Q: The target is a DUF6948 domain-containing protein from a Caulobacteraceae bacterium.

Target sequence: MNGVDYVRADSIVTNRPLGPEVIIRTYSAGVHIGTIISREGREVKLANARRLWSWAGAFTLNAVAAKGVNRKESRISIPIEEITLLEVIEIIPVASGIDLSTTEK

Starting minibinder: GVSEDDVAEFFIELQRRDAGAPDFQMTPNEMRRSFDNGSGDGKGFSRLVRMASSPDYSLDDIRRYLKKLFDDMGDDMINDFLDFIKRKQ

A model of the two together, with the target as the first chain:
Amino acid sequence: MNGVDYVRADSIVTNRPLGPEVIIRTYSAGVHIGTIISREGREVKLANARRLWSWAGAFTLNAVAAKGVNRKESRISIPIEEITLLEVIEIIPVASGIDLSTTEK
Amino acid sequence: GVSEDDVAEFFIELQRRDAGAPDFQMTPNEMRRSFDNGSGDGKGFSRLVRMASSPDYSLDDIRRYLKKLFDDMGDDMINDFLDFIKRKQ
């Protein structure tokens, strides 16, 4: 029909938090996992945010992001809807198919 | 030589540095089990300690074994461990 709706729909795609999960290493506030809502400078707002307290099966955070963890020997917190992290050092995209959901009850 | 607890505490501190987290809470038993996960036979950690304590194994043998257990462990991390076991001798 009329093409006006197509142009309007195309313009709204970019602000949704649809990106992959990331691991965030902070300067002094630990390691977090979630989906980026927004970034500004060293501040990152994460959705579905969890703390990664400890992990096994991989040694480095890069390997955690690439290959995952031994979930029985790793501690990932229950999620909160949102957190704003103030001193982000590293943002590490998590590979497709890796399960970093909570291991805590 | 080196004790199992010394080796576990070394790798806990090494992993804490990578995490950058003051609240990193890995225990020696959890670290031991992480190595055992890597070996597949439940004996990865004790074998590493035996190799590090024995004159029959070279530093290259230990390096190769660590890379087998954790293929993501970089040369700097491994060199730090080799320096650590030399200081404990």

A: Every structure and binding outcome here is predicted, with nothing measured.

Q: Round 1 changes the binder's F to H at position 11, F to Y at position 24 and F to A at position 70. What happens?

A: F11 touches target F59, F24 touches target W55, and F70 touches target A58 and F59. The variant comes out far behind in the prediction, with no reliable pose. Thinner hydrophobic cover around F59 may contribute.

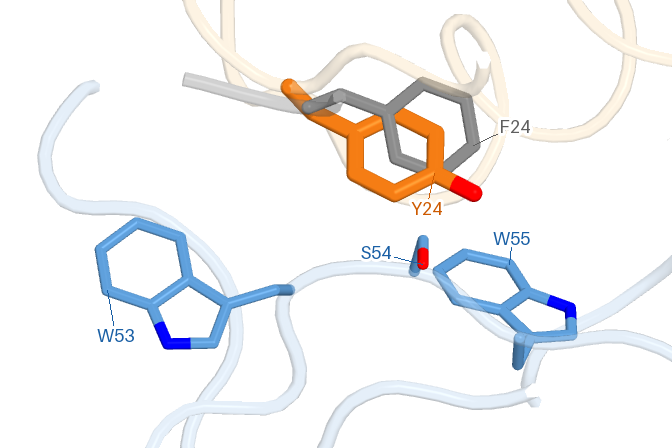
F to Y at position 24, with the old side chain gray, the new one orange and target W53, S54 and W55 blue. These views use one predicted model apiece and draw its polar contacts as dashes; the text counts only contacts that most of the models share.

Q: Round 2 tries D to N at position 18, D to E at position 23 and S to V at position 34. What do the originals touch?

A: D18 meets target T60 and L61, D23 pairs with target R51 beside W53, and S34 meets target A56 and G57. This version falls far behind and cannot be placed confidently. Disturbed hydrogen bonds to the L61 and G57 backbones are one possible cause.

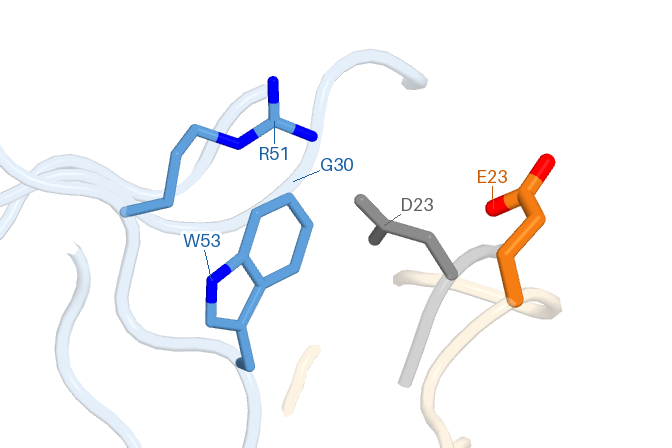
D to E at position 23, overlaid on the earlier pose near target G30, R51 and W53.

Q: And round 3, F to L at position 24?

A: F24 rests against target W55. The prediction comes out about level, so phenylalanine stays. Leucine touches target S54 and W55, suggesting that an aromatic ring is optional here.

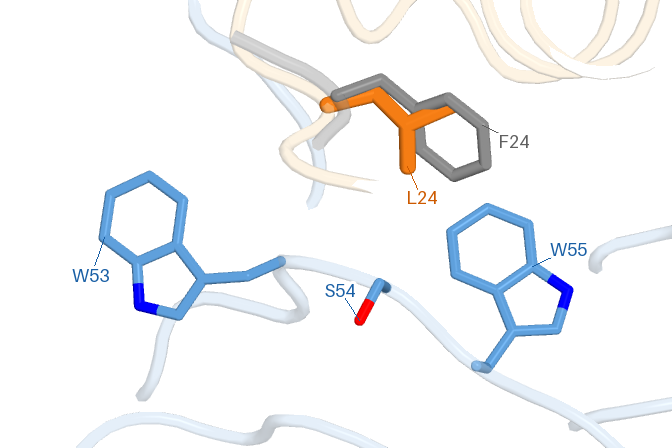
F to L at position 24, beside target W53, S54 and W55.

Q: What about G to N at position 20 in round 4?

A: This loop glycine only grazes target R25, T26 and Y27. The replacement comes out ahead and becomes the working design. Asparagine lies against R25 and hydrogen-bonds to the T26 and Y27 backbones, probably anchoring the loop. The backbones of binder D18 and A19 also gain bonds to R25, although D18 loses its bond to target L61.

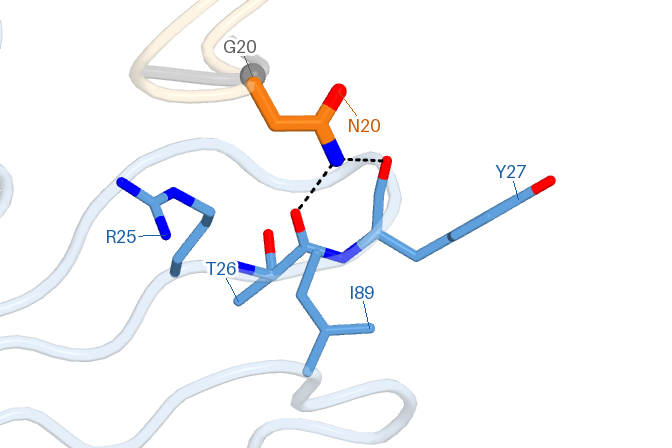
G to N at position 20, beside target R25, T26 and Y27.

Q: Round 5 pairs Q to K at position 15 with S to N at position 34. How does it fare?

A: Q15, in the first helix, touches target W55 and F59 and bonds to the F59 backbone. S34, in the second, touches target A56. The pair moves ahead in the prediction and joins the working design. K15 keeps both aromatic contacts but bonds to the W55 backbone, while N34 adds a bond to the backbone of target G57. Either could explain the gain.

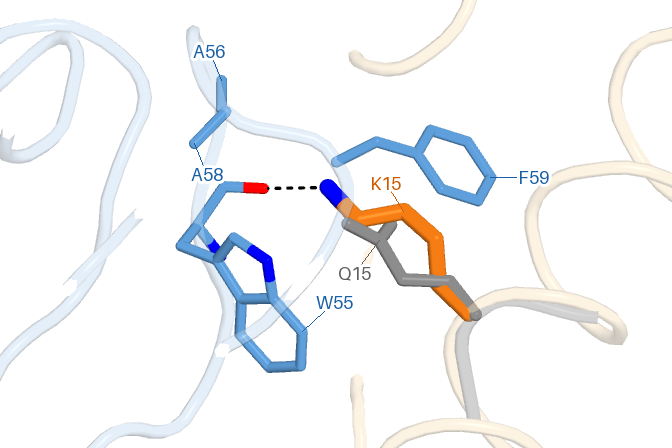
Q to K at position 15, near target W55 and F59.

Q: What does D to E at position 18 do in round 6?

A: D18, in the first helix, bonds through its backbone to target R25. The variant lands far behind. Glutamate adds a salt bridge to R25 and reaches target W55, T60 and L61, but binder A19 loses R25 and L61. The longer side chain may displace its neighbor.

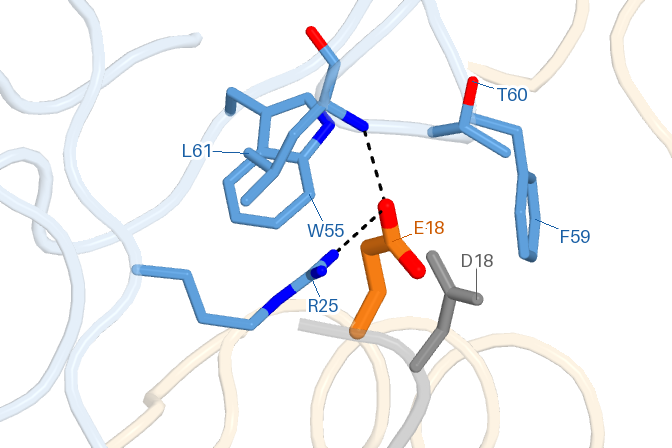
D to E at position 18, among target R25, W55, T60 and L61.

Q: Round 7 combines D to E at position 18 with K to R at position 86. What follows?

A: D18 has its backbone bond to target R25, while K86, in the fifth helix, has no lasting target contact. This also comes out far behind. R86 finds no steady partner, and E18 again seems to gain contacts at binder A19's expense.

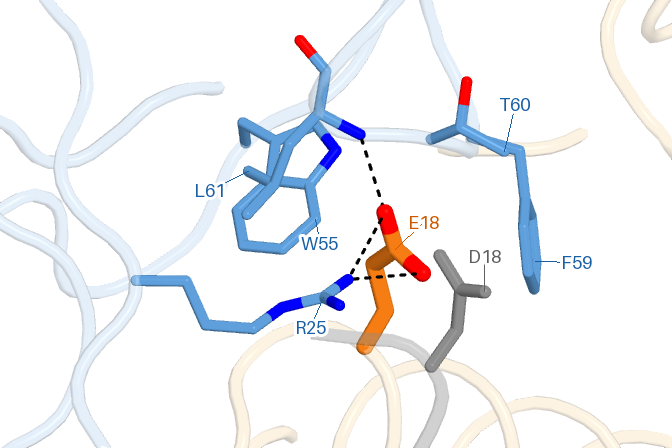
D to E at position 18, near target R25, W55 and L61.

Q: In round 8, what about A to F at position 19 and D to Q at position 71?

A: A19 nestles against target W55 and L61, and D71 forms a salt bridge with target K67. The prediction puts the pair far behind, without a dependable pose. Crowding by the ring or loss of the charge could be responsible.

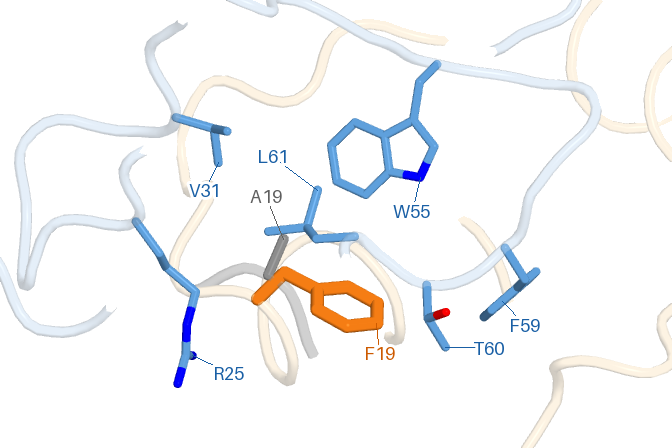
A to F at position 19, among target R25, W55 and L61.

Q: Round 9 brings D to S at position 23 and D to H at position 72. The result?

A: D23 pairs with target R51, while D72 hydrogen-bonds to target F59 and T60. The variant drops far behind, its placement uncertain. Both loops lose a carboxylate, and either loss might matter.

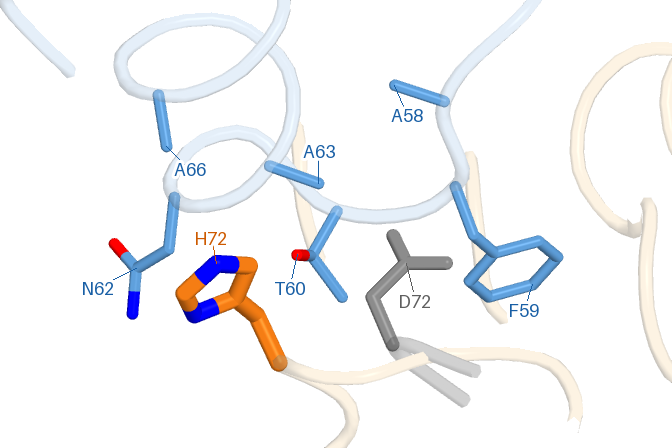
D to H at position 72, near target F59, T60 and A63.

Q: How does round 10 go, with D to E at position 18, S to A at position 39 and G to P at position 40?

A: D18 bonds to target R25, and the two loop residues have no steady target contact. The variant comes out behind, though less so than the earlier glutamate variants. Binder A19 loses the same contacts, while binder K15 gains a bond to the backbone of target A58, perhaps partly compensating.

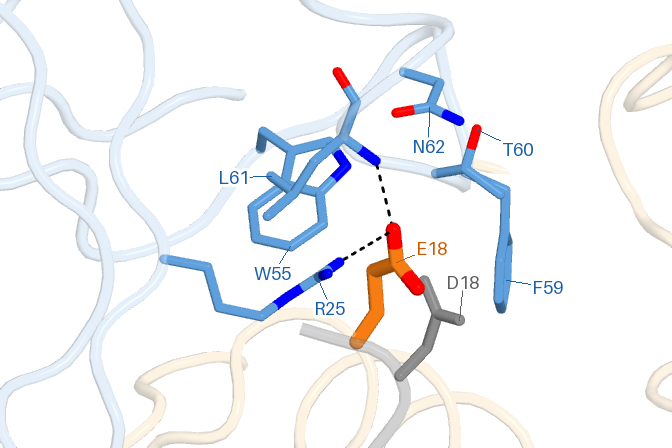
D to E at position 18, beside target R25, T60 and L61.

Q: And D to W at position 23, in round 11?

A: D23 pairs with target R51 and touches target W53. Tryptophan leaves the design far behind, with no convincing pose. It removes the charge and adds bulk, so this site probably prefers a small acid.

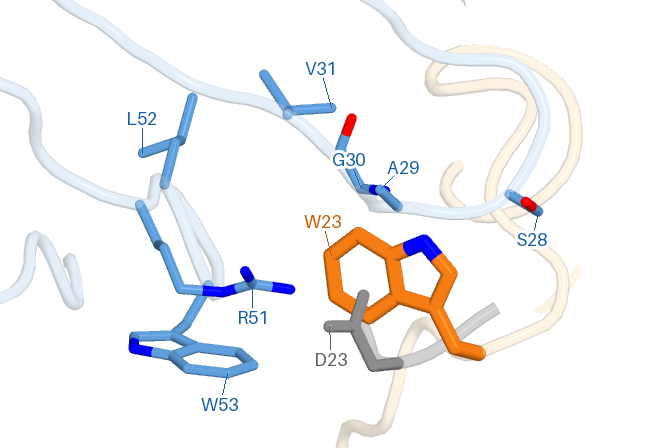
D to W at position 23, near target R51 and W53.

Q: Round 12 tries K to R at position 15 and D to Q at position 18. What changes?

A: K15 lies against target W55 and F59, and D18 bonds to target R25. Together the replacements come out far behind. R15 loses F59, and Q18 reaches W55 while binder A19 loses target R25, W55 and L61. As with glutamate, extra length at position 18 may be the trouble, though arginine could contribute.

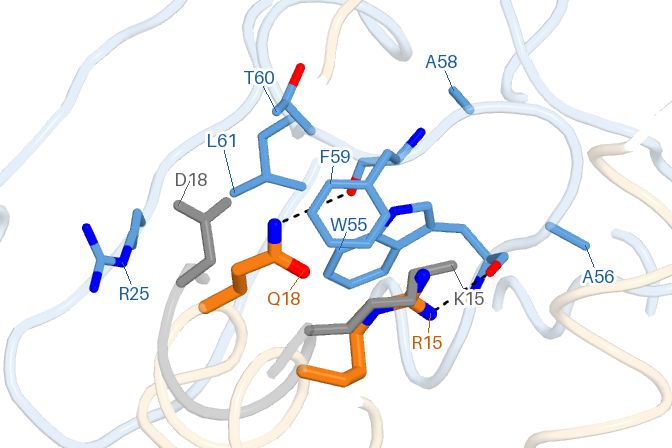
K to R at position 15 and D to Q at position 18, near target R25, W55 and F59.

Q: What of round 13, with K to M at position 15, E to W at position 30 and F to W at position 70?

A: K15 bonds to the backbone of target W55, E30 forms a salt bridge with target R75, and F70 touches target F59. The trio ends up far behind and lacks a reliable pose. Lost polar contacts or added bulk could explain it.

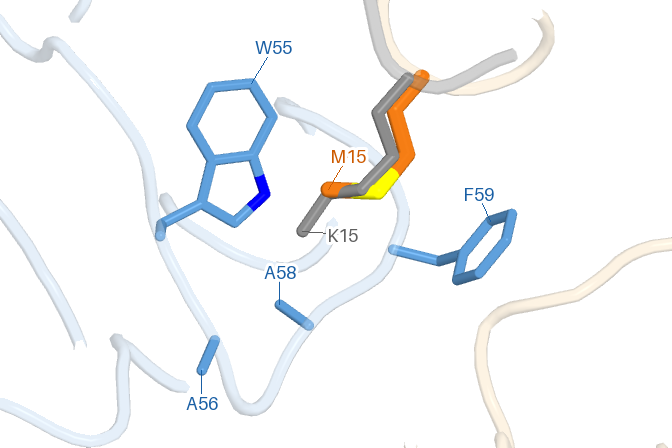
K to M at position 15, beside target W55 and F59.

Q: Round 14 takes E to W at position 30 alone. How does that compare?

A: E30 reaches target R75 from the second helix. This replacement is enough to put the design far behind, with no trustworthy placement, which suggests that the salt bridge matters or the indole fits poorly.

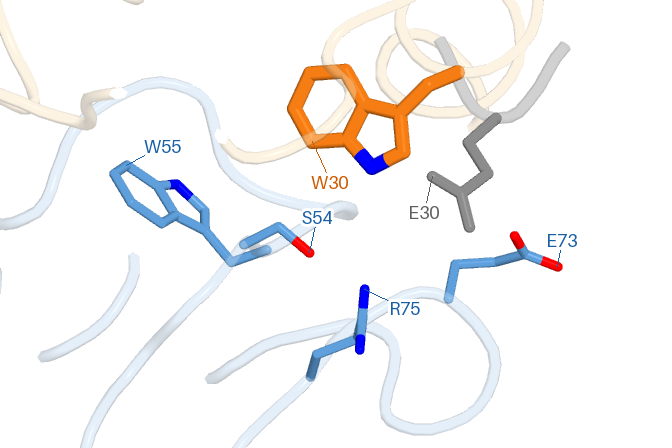
E to W at position 30, near target E73 and R75.

Q: Round 15 has N to W at position 34 and D to E at position 71. What happens?

A: N34 bonds to the backbone of target G57, and D71 pairs with target K67. The prediction places this far behind and leaves the pose unresolved. Glutamate keeps the charge, making tryptophan's bulk the likelier cause, but neither is tested alone.

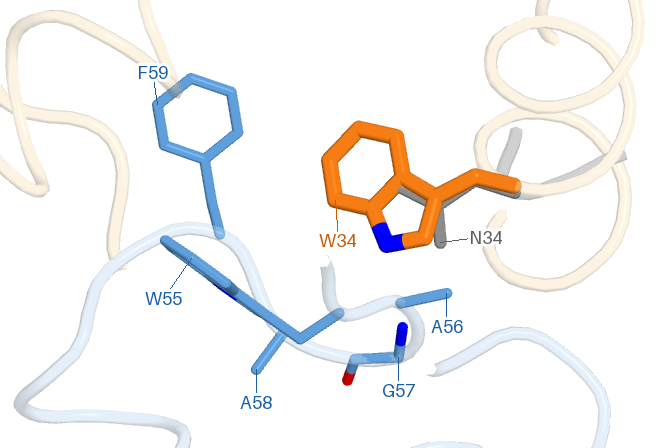
N to W at position 34, beside target A56 and G57.

Q: And round 16, N to T at position 20 with R to Y at position 33?

A: N20 bonds to the backbones of target T26 and Y27, and R33 forms a salt bridge with target E73. The variant trails far behind, with no clear pose. Threonine may not reach those backbones, and tyrosine lacks arginine's charge.

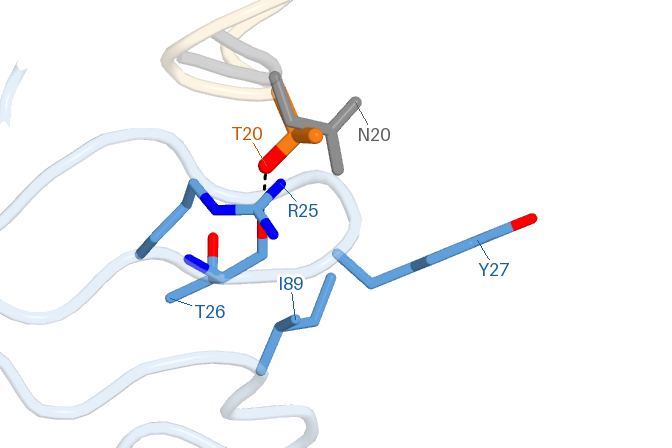
N to T at position 20, near target R25, T26 and Y27.

Q: Round 17 changes G to A at position 38, G to P at position 40 and L to I at position 48. How does it fare?

A: These sit in the second helix, a loop and the third helix, none in steady contact with the target. The variant comes out ahead and becomes the working design. The new residues make no steady contacts either, though binder K15 gains a bond to the backbone of target A58. Replacing glycines may stiffen the binder, but the contacts do not settle the cause.

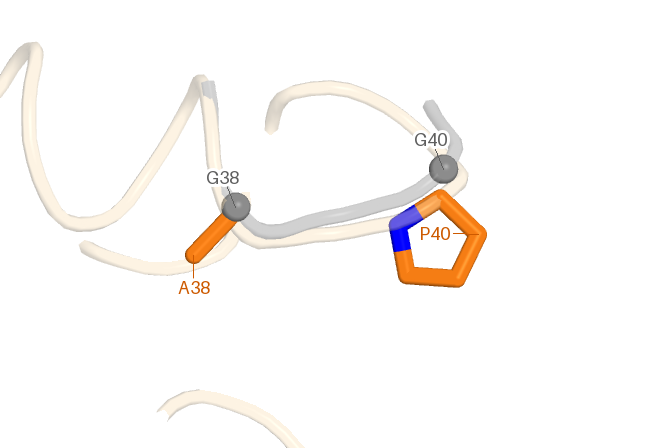
G to A at position 38 and G to P at position 40, with no target residue close enough to show.

Q: Which design is best overall?

A: The one carrying N20, K15, N34, A38, P40 and I48, which comes out far ahead of the start and has a confidently predicted interface.

Its sequence: GVSEDDVAEFFIELKRRDANAPDFQMTPNEMRRNFDNASPDGKGFSRIVRMASSPDYSLDDIRRYLKKLFDDMGDDMINDFLDFIKRKQ

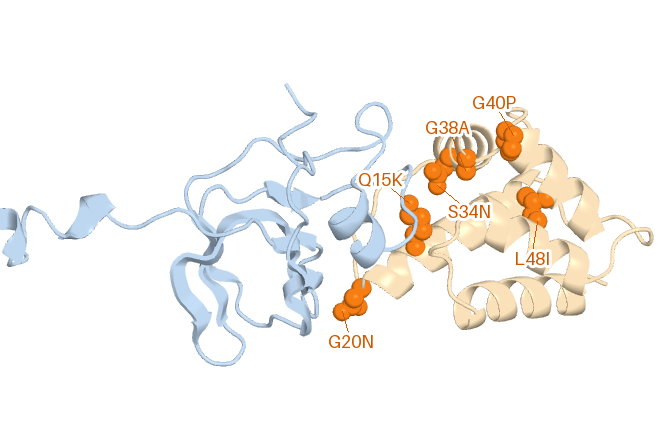
The final complex, with the target pale blue, the binder pale orange and changed side chains as orange spheres.

Q: What does this target want from a binder?

A: The predictions favor hydrophobic cover for target F59, from binder F11, L14, F70, M73 and M77, and for target W55, from binder A19 and either phenylalanine or leucine at position 24. They favor hydrogen bonds to the target's backbone from binder K15, N20, N34 and D72. Around these, binder D23, E30, R33 and D71 complement the charges of target R51, R75, E73 and K67, respectively.

They disfavor lengthening binder D18, even when that adds contacts, and tryptophan at position 23 or 30. Large rings at positions 19 and 34 also look risky, though these appear only alongside other replacements.